Designing a minibinder against an ArsR family regulator

The target is an ArsR family transcriptional regulator from Roseicella aquatilis, possibly one domain of the full protein. Its sequence is MDPKATVSALGALAHEHRLTAYRLLVEAGPDGLPAGAIAERLGTPPSTLTFHLQQLLQAGLVTQRRVSRQIIYAMVPAAMNGLVAYLTENCCGRDTGCGPACEPVALPAACKTSAA

The starting binder is a helical protein of 65 residues: SSSSSEIKKPLVESFDKVAKFFKKIAKVLEEGKSDEEILKILRSEEFRKALIDYRKNLQKFIEAS

A model of the two together, with the target as the first chain:
Amino acid sequence: MDPKATVSALGALAHEHRLTAYRLLVEAGPDGLPAGAIAERLGTPPSTLTFHLQQLLQAGLVTQRRVSRQIIYAMVPAAMNGLVAYLTENCCGRDTGCGPACEPVALPAACKTSAA
Amino acid sequence: SSSSSEIKKPLVESFDKVAKFFKKIAKVLEEGKSDEEILKILRSEEFRKALIDYRKNLQKFIEAS
């Protein structure tokens, strides 16, 4: 995951409503949830939820698919795995002793590993 | 099936540990505090341990899917 994608993903998750919505999708697993079910669980208006889901979608953390007349959101495990790997590897790509932890996700490019 | 619950429960529990740190980051951003506060969270050993633990459970979820 490149630095821009990492910043976008962290920014998308660093919000109470978006984090709670994402957690529901983690719990739902690969089948995901319809937007209406998410809105109901959060107790939030559908238009507000749509805005938050768009932030997660643009960050690549969730995907949407049309099933019949519904839009189903599901987490993208590979994207979350990539975020987590970036946060742990780029600070410690060769081992866990890579200097100061990653810069804020906004500026994560400084911790490169030449060895991969 | 019960195998689904066996994978989901650890995944959700480990996600909750990571989410605590994302909530702290969200609060720092909302309050307009310095980047130094965000760096402290990102650099914490607890966050790193939570990330590694979540990744292990996420990998199991991916393999089972």

The site has two sides. The binder's first helix meets the target stretch from L10 to E27, and its third helix meets target G29, P30 and the stretch from M75 to T88. All structures and outcomes here are computed predictions, not measurements. Each design is compared with the parent sequence, meaning the best one so far.

Due to K23N and A26L, the predicted interaction is severely undermined. In the parent's first helix, K23 rests against target L19 and A26 against target A14. The variant cannot be placed reliably. Leucine may crowd a space suited to alanine, or asparagine may lack lysine's reach, but the two effects cannot be separated.

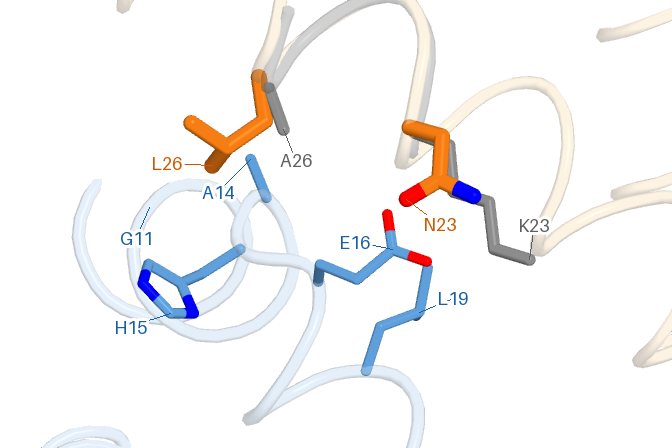
A26L and K23N are overlaid on the parent's pose near target A14 and L19, with old side chains gray, new ones orange and target residues blue. Here and below, any dashes link polar atoms that lie close in one sampled model; some don't hold up in repeat predictions, and the text doesn't count them.

Our model estimates that L51V with Q59H greatly diminishes binding. In the third helix, L51 touches target V84, L87 and T88, while Q59 hydrogen-bonds to target N81. No dependable pose emerges. Valine is shorter and less favorable in helices, and histidine may miss the bond, so either could be responsible.

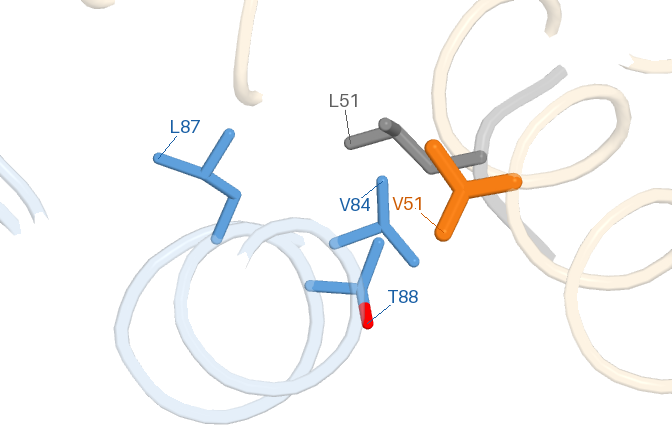
L51V is shown beside target V84, L87 and T88.

Variant Y54R gives a large predicted affinity loss. The parent's tyrosine lies on target M80 and V84, and the model finds no convincing arrangement with arginine. A charge is probably a poor substitute for a ring on this nonpolar patch.

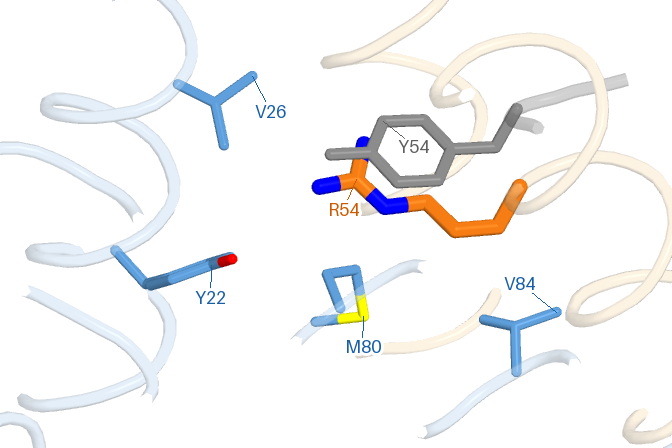
Y54R is shown with target Y22, V26, M80 and V84.

Due to I62F, the modelled interaction is badly weakened. I62, near the end of the third helix, sits against target P77. With phenylalanine the binder's placement becomes uncertain, which suggests that a rigid ring fits less well than a compact aliphatic group.

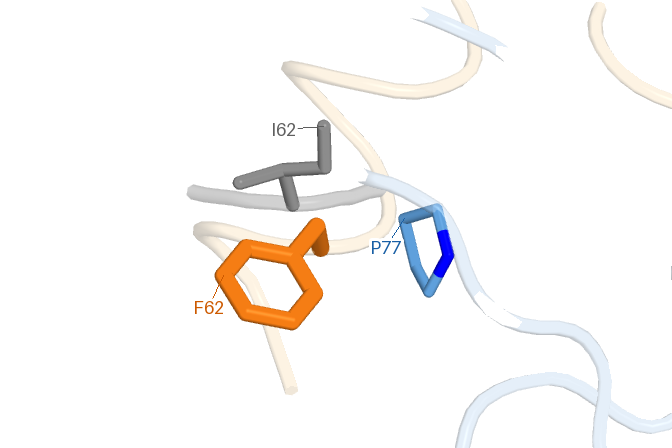
I62F is shown next to target P77.

Our model estimates that F61Y boosts binding, and this design becomes the parent sequence. Both rings contact target G29, P30, M75 and P77, so the contacts do not explain the gain. The added hydroxyl may suit a partly exposed edge of the interface.

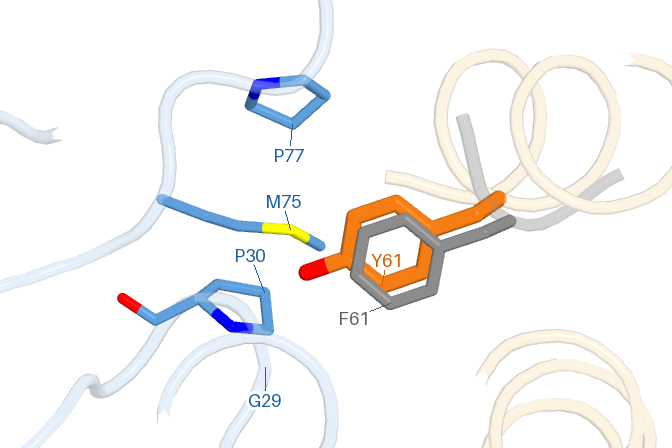
F61Y is shown among target G29, P30, M75 and P77.

The variant combining F22I, I38H, L51V and R55H gives a large predicted affinity loss, and the binder shifts. I22 keeps target L10 and L13 but loses L19, while V51 keeps only target V84. H55 still bonds to target N81 but lacks arginine's salt bridge to target E89. Position 38, in the second helix, has no steady contact either way. Shorter side chains on both sides plausibly loosen the fit.

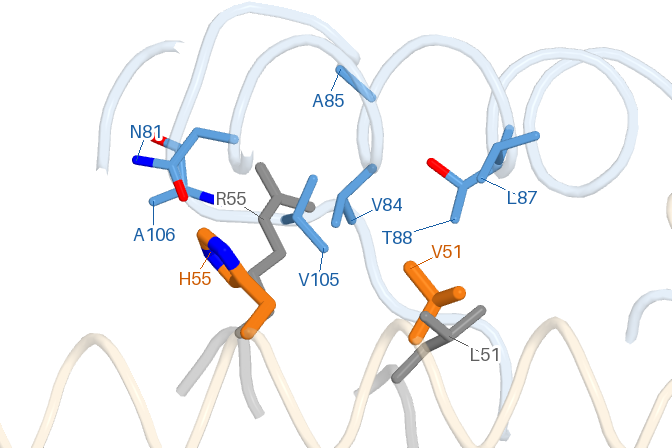
R55H and L51V are shown with target N81, V84, L87 and T88.

Due to V12K, F15W, I25V and L58V, the predicted interaction is strongly undermined, leaving no trustworthy pose. All four parent residues touch the target: V12 at V26 and E27, F15 at Y22, R23 and M80, I25 at A14, and L58 at P77, M80 and N81. With so much nonpolar surface altered, no single replacement can be blamed.

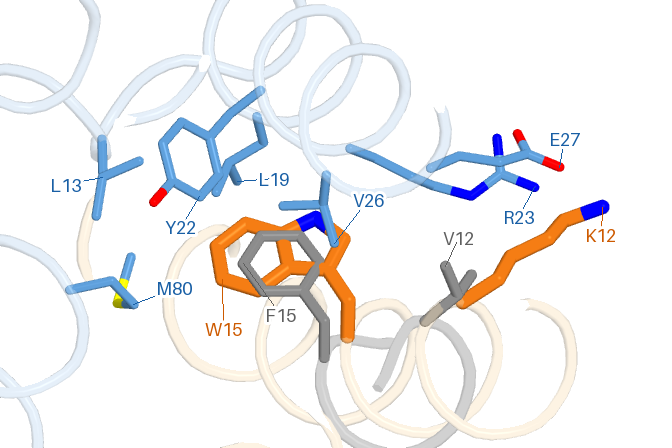
F15W and V12K are shown near target Y22, R23, V26 and E27.

Our model estimates that K8I, L11G, L29K and R48K together diminish binding. I8 loses lysine's contact with target E27, and G11 only grazes target V26, which leucine covered. Position 29 stays marginal, and K48 has less contact with target C92 than arginine had. Glycine, which removes a side chain and destabilizes helices, is a reasonable but unproven suspect.

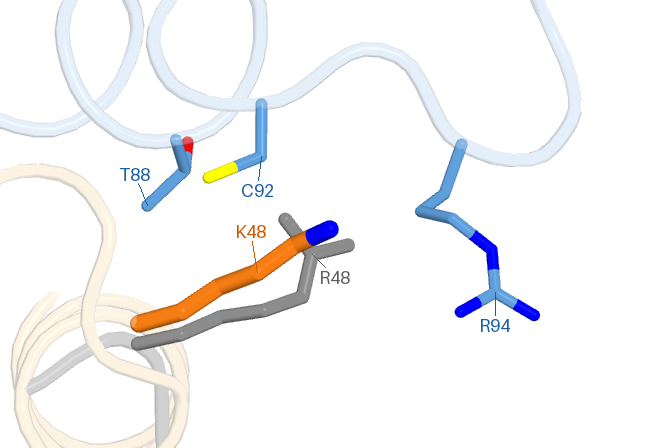
R48K is shown with target T88, C92 and R94.

Variant R55V gives a predicted affinity loss. Valine touches target N81 and V84 but can make neither arginine's hydrogen bond to N81 nor its salt bridge to target E89. The binder shifts, and its V12, L51 and Y54 each lose a contact. A long, polar side chain seems to help seat this helix.

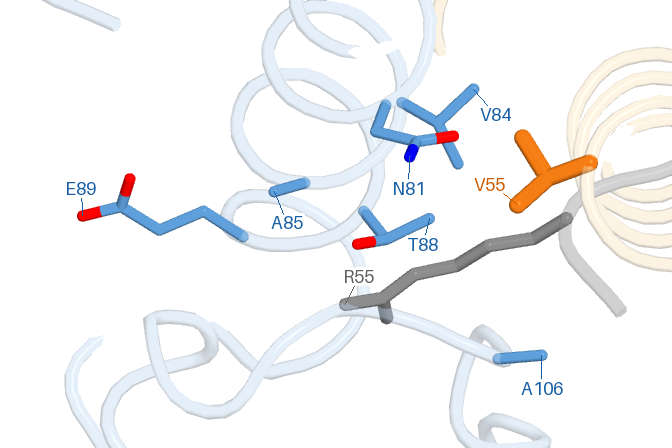
R55V is shown with target N81, V84, A85 and E89.

Due to V12R, the modelled interaction is severely weakened. Valine fits against target V26 and E27, whereas arginine yields no reliable pose. Although target E27 offers an opposite charge, target R23 is also nearby, and the spot appears to prefer a small nonpolar group.

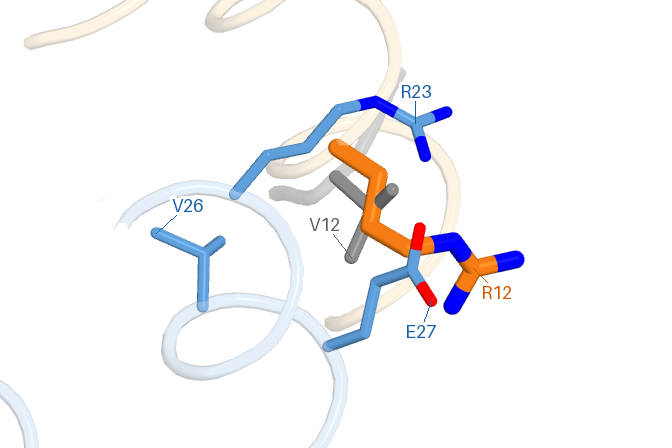
V12R is shown beside target R23, V26 and E27.

Our model estimates that F15Y, D35S, L39M and L51S leave binding about the same, so the parent stays. Y15 keeps phenylalanine's contacts, adds target V26 and hydrogen-bonds to the backbone of target L19. S51 retains only target T88, and the second-helix replacements drop peripheral contacts. Binder F22 and L42 now reach target L87, so gains may offset losses.

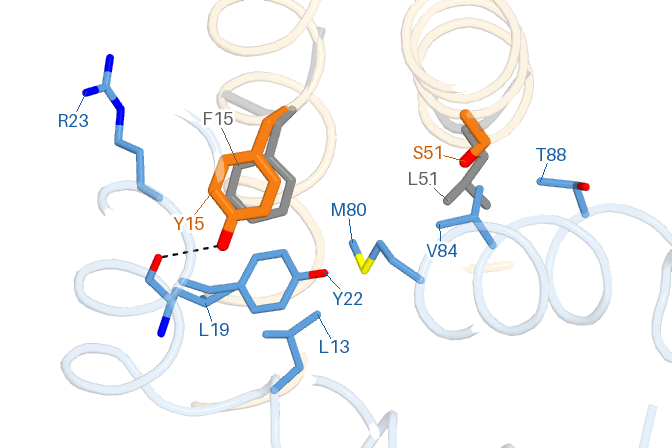
F15Y and L51S are shown with target L19, Y22, V84 and T88.

The variant carrying F15H, L29M, D35N and R55K gives roughly unchanged predicted affinity and is not kept. H15 stays on target Y22 and R23, trading M80 for V26. M29 remains marginal, and N35 loses target A109. K55 lacks arginine's polar bonds but still lies along target V84 and A85, hinting that length matters at 55 as well as bonding.

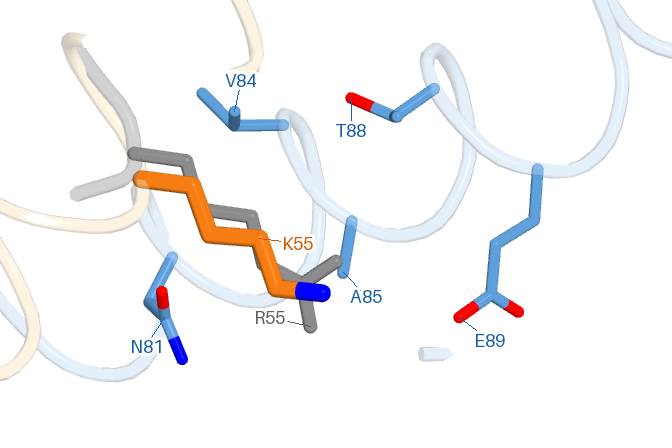
R55K is shown with target N81, V84, A85 and E89.

Due to E6K, K8R, F15W and R48Q, the predicted interaction is reinforced, and all four enter the parent sequence. W15 adds target L13 and L19 to phenylalanine's contacts. R8 hydrogen-bonds to the backbone of target E27 and reaches A28 and G29. Q48 bonds to the backbone of target L87 and removes a positive charge near target R94. Position 6 makes no steady contact. The credit cannot be divided, but tryptophan alone evidently does not account for the earlier loss that included F15W.

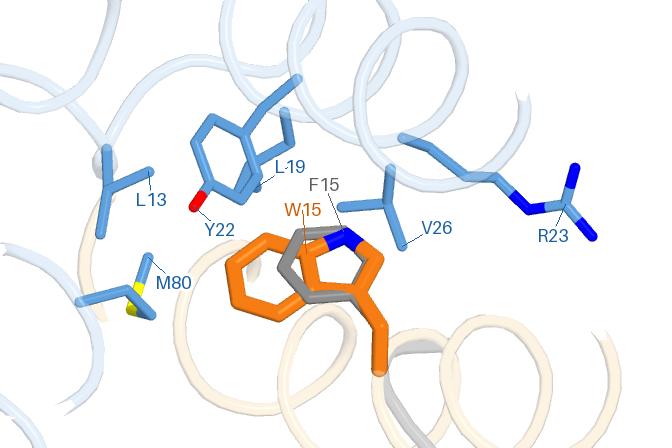
F15W is shown among target L13, L19, Y22, R23 and M80.

Our model estimates that L11Q, I25M, L51F and Y54I greatly diminish binding, with no credible pose remaining. In the parent, L11 covers target V26, I25 skims target A14, and L51 and Y54 share target V84. Making position 11 polar, enlarging 51 or removing the ring at 54 could each disturb this packing.

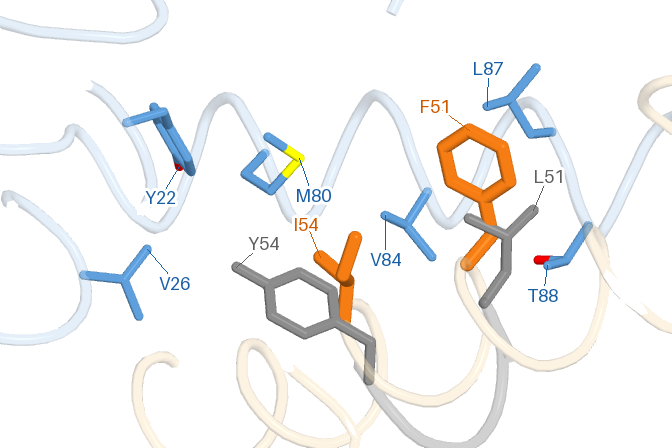
L51F and Y54I are overlaid on the parent's pose near target M80, V84, L87 and T88.

Variant V12E gives a predicted affinity loss. Glutamate forms a salt bridge with target R23 but gives up valine's contact with target V26, and binder R8 loses target A28 and G29. With both charges faring worse here, nonpolar packing seems worth more than an ion pair.

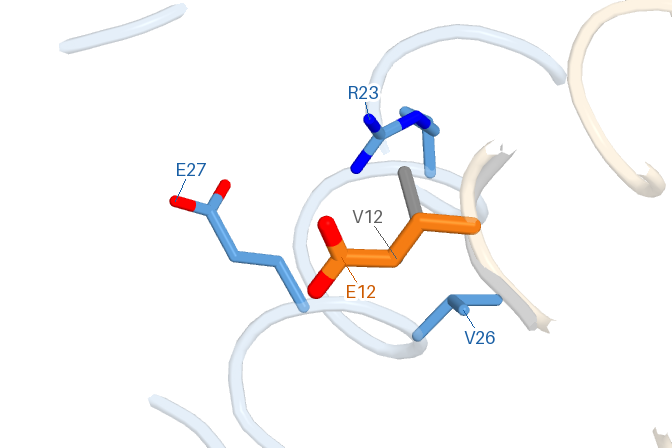
V12E is shown beside target R23, V26 and E27.

Due to Y54F and S65Q, the modelled interaction is strengthened, and both are kept. F54 contacts target M80 and V84 just as tyrosine did, while the terminal Q65 brushes target P30, which serine did not steadily reach. Shedding a hydroxyl may suit the nonpolar patch, though the contacts leave the cause open.

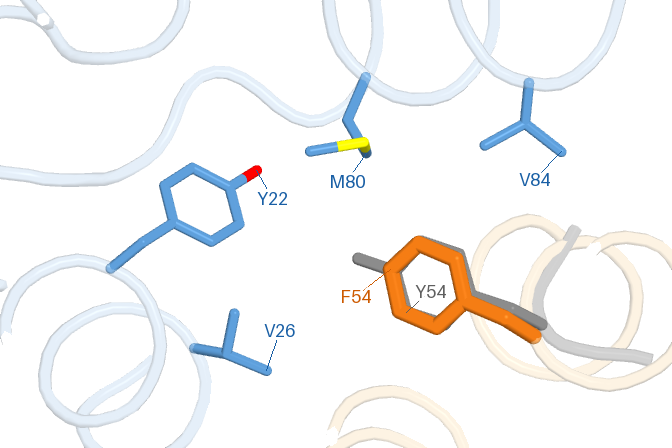
Y54F is shown with target Y22, V26, M80 and V84.

That design is the best overall, with a confidently modelled interface and far better predicted binding than the start. It carries E6K, K8R, F15W, R48Q, Y54F, F61Y and S65Q, and its sequence is SSSSSKIRKPLVESWDKVAKFFKKIAKVLEEGKSDEEILKILRSEEFQKALIDFRKNLQKYIEAQ

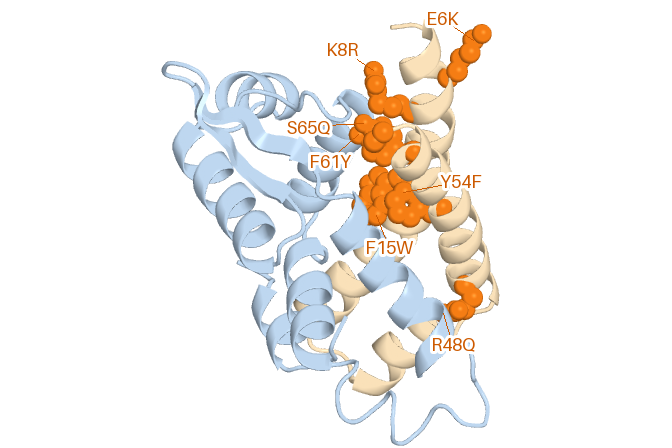
The final complex has the target in pale blue, the binder in pale orange and the side chains that differ from the start as orange spheres.

The predictions favor a binder that covers the target's nonpolar patches with two helices. On the first, they favor small, nonpolar V12 against target V26 and a ring at 15 against target Y22 and R23, with tryptophan in the best design. Binder L11, F22 and A26 complete this face, although none is tested alone. On the third helix, they favor an aromatic ring at 54 over target M80 and V84, tyrosine at 61 by target P30, and compact I62 on target P77, alongside the retained L51 and L58.

Around this core, the predictions favor a long, polar side chain such as arginine at 55, and the best design bonds to the target backbone through R8 and Q48 and pairs D16 with target R23. The replacements they disfavor most clearly are either charge at 12, arginine at 54, valine at 55 and phenylalanine at 62.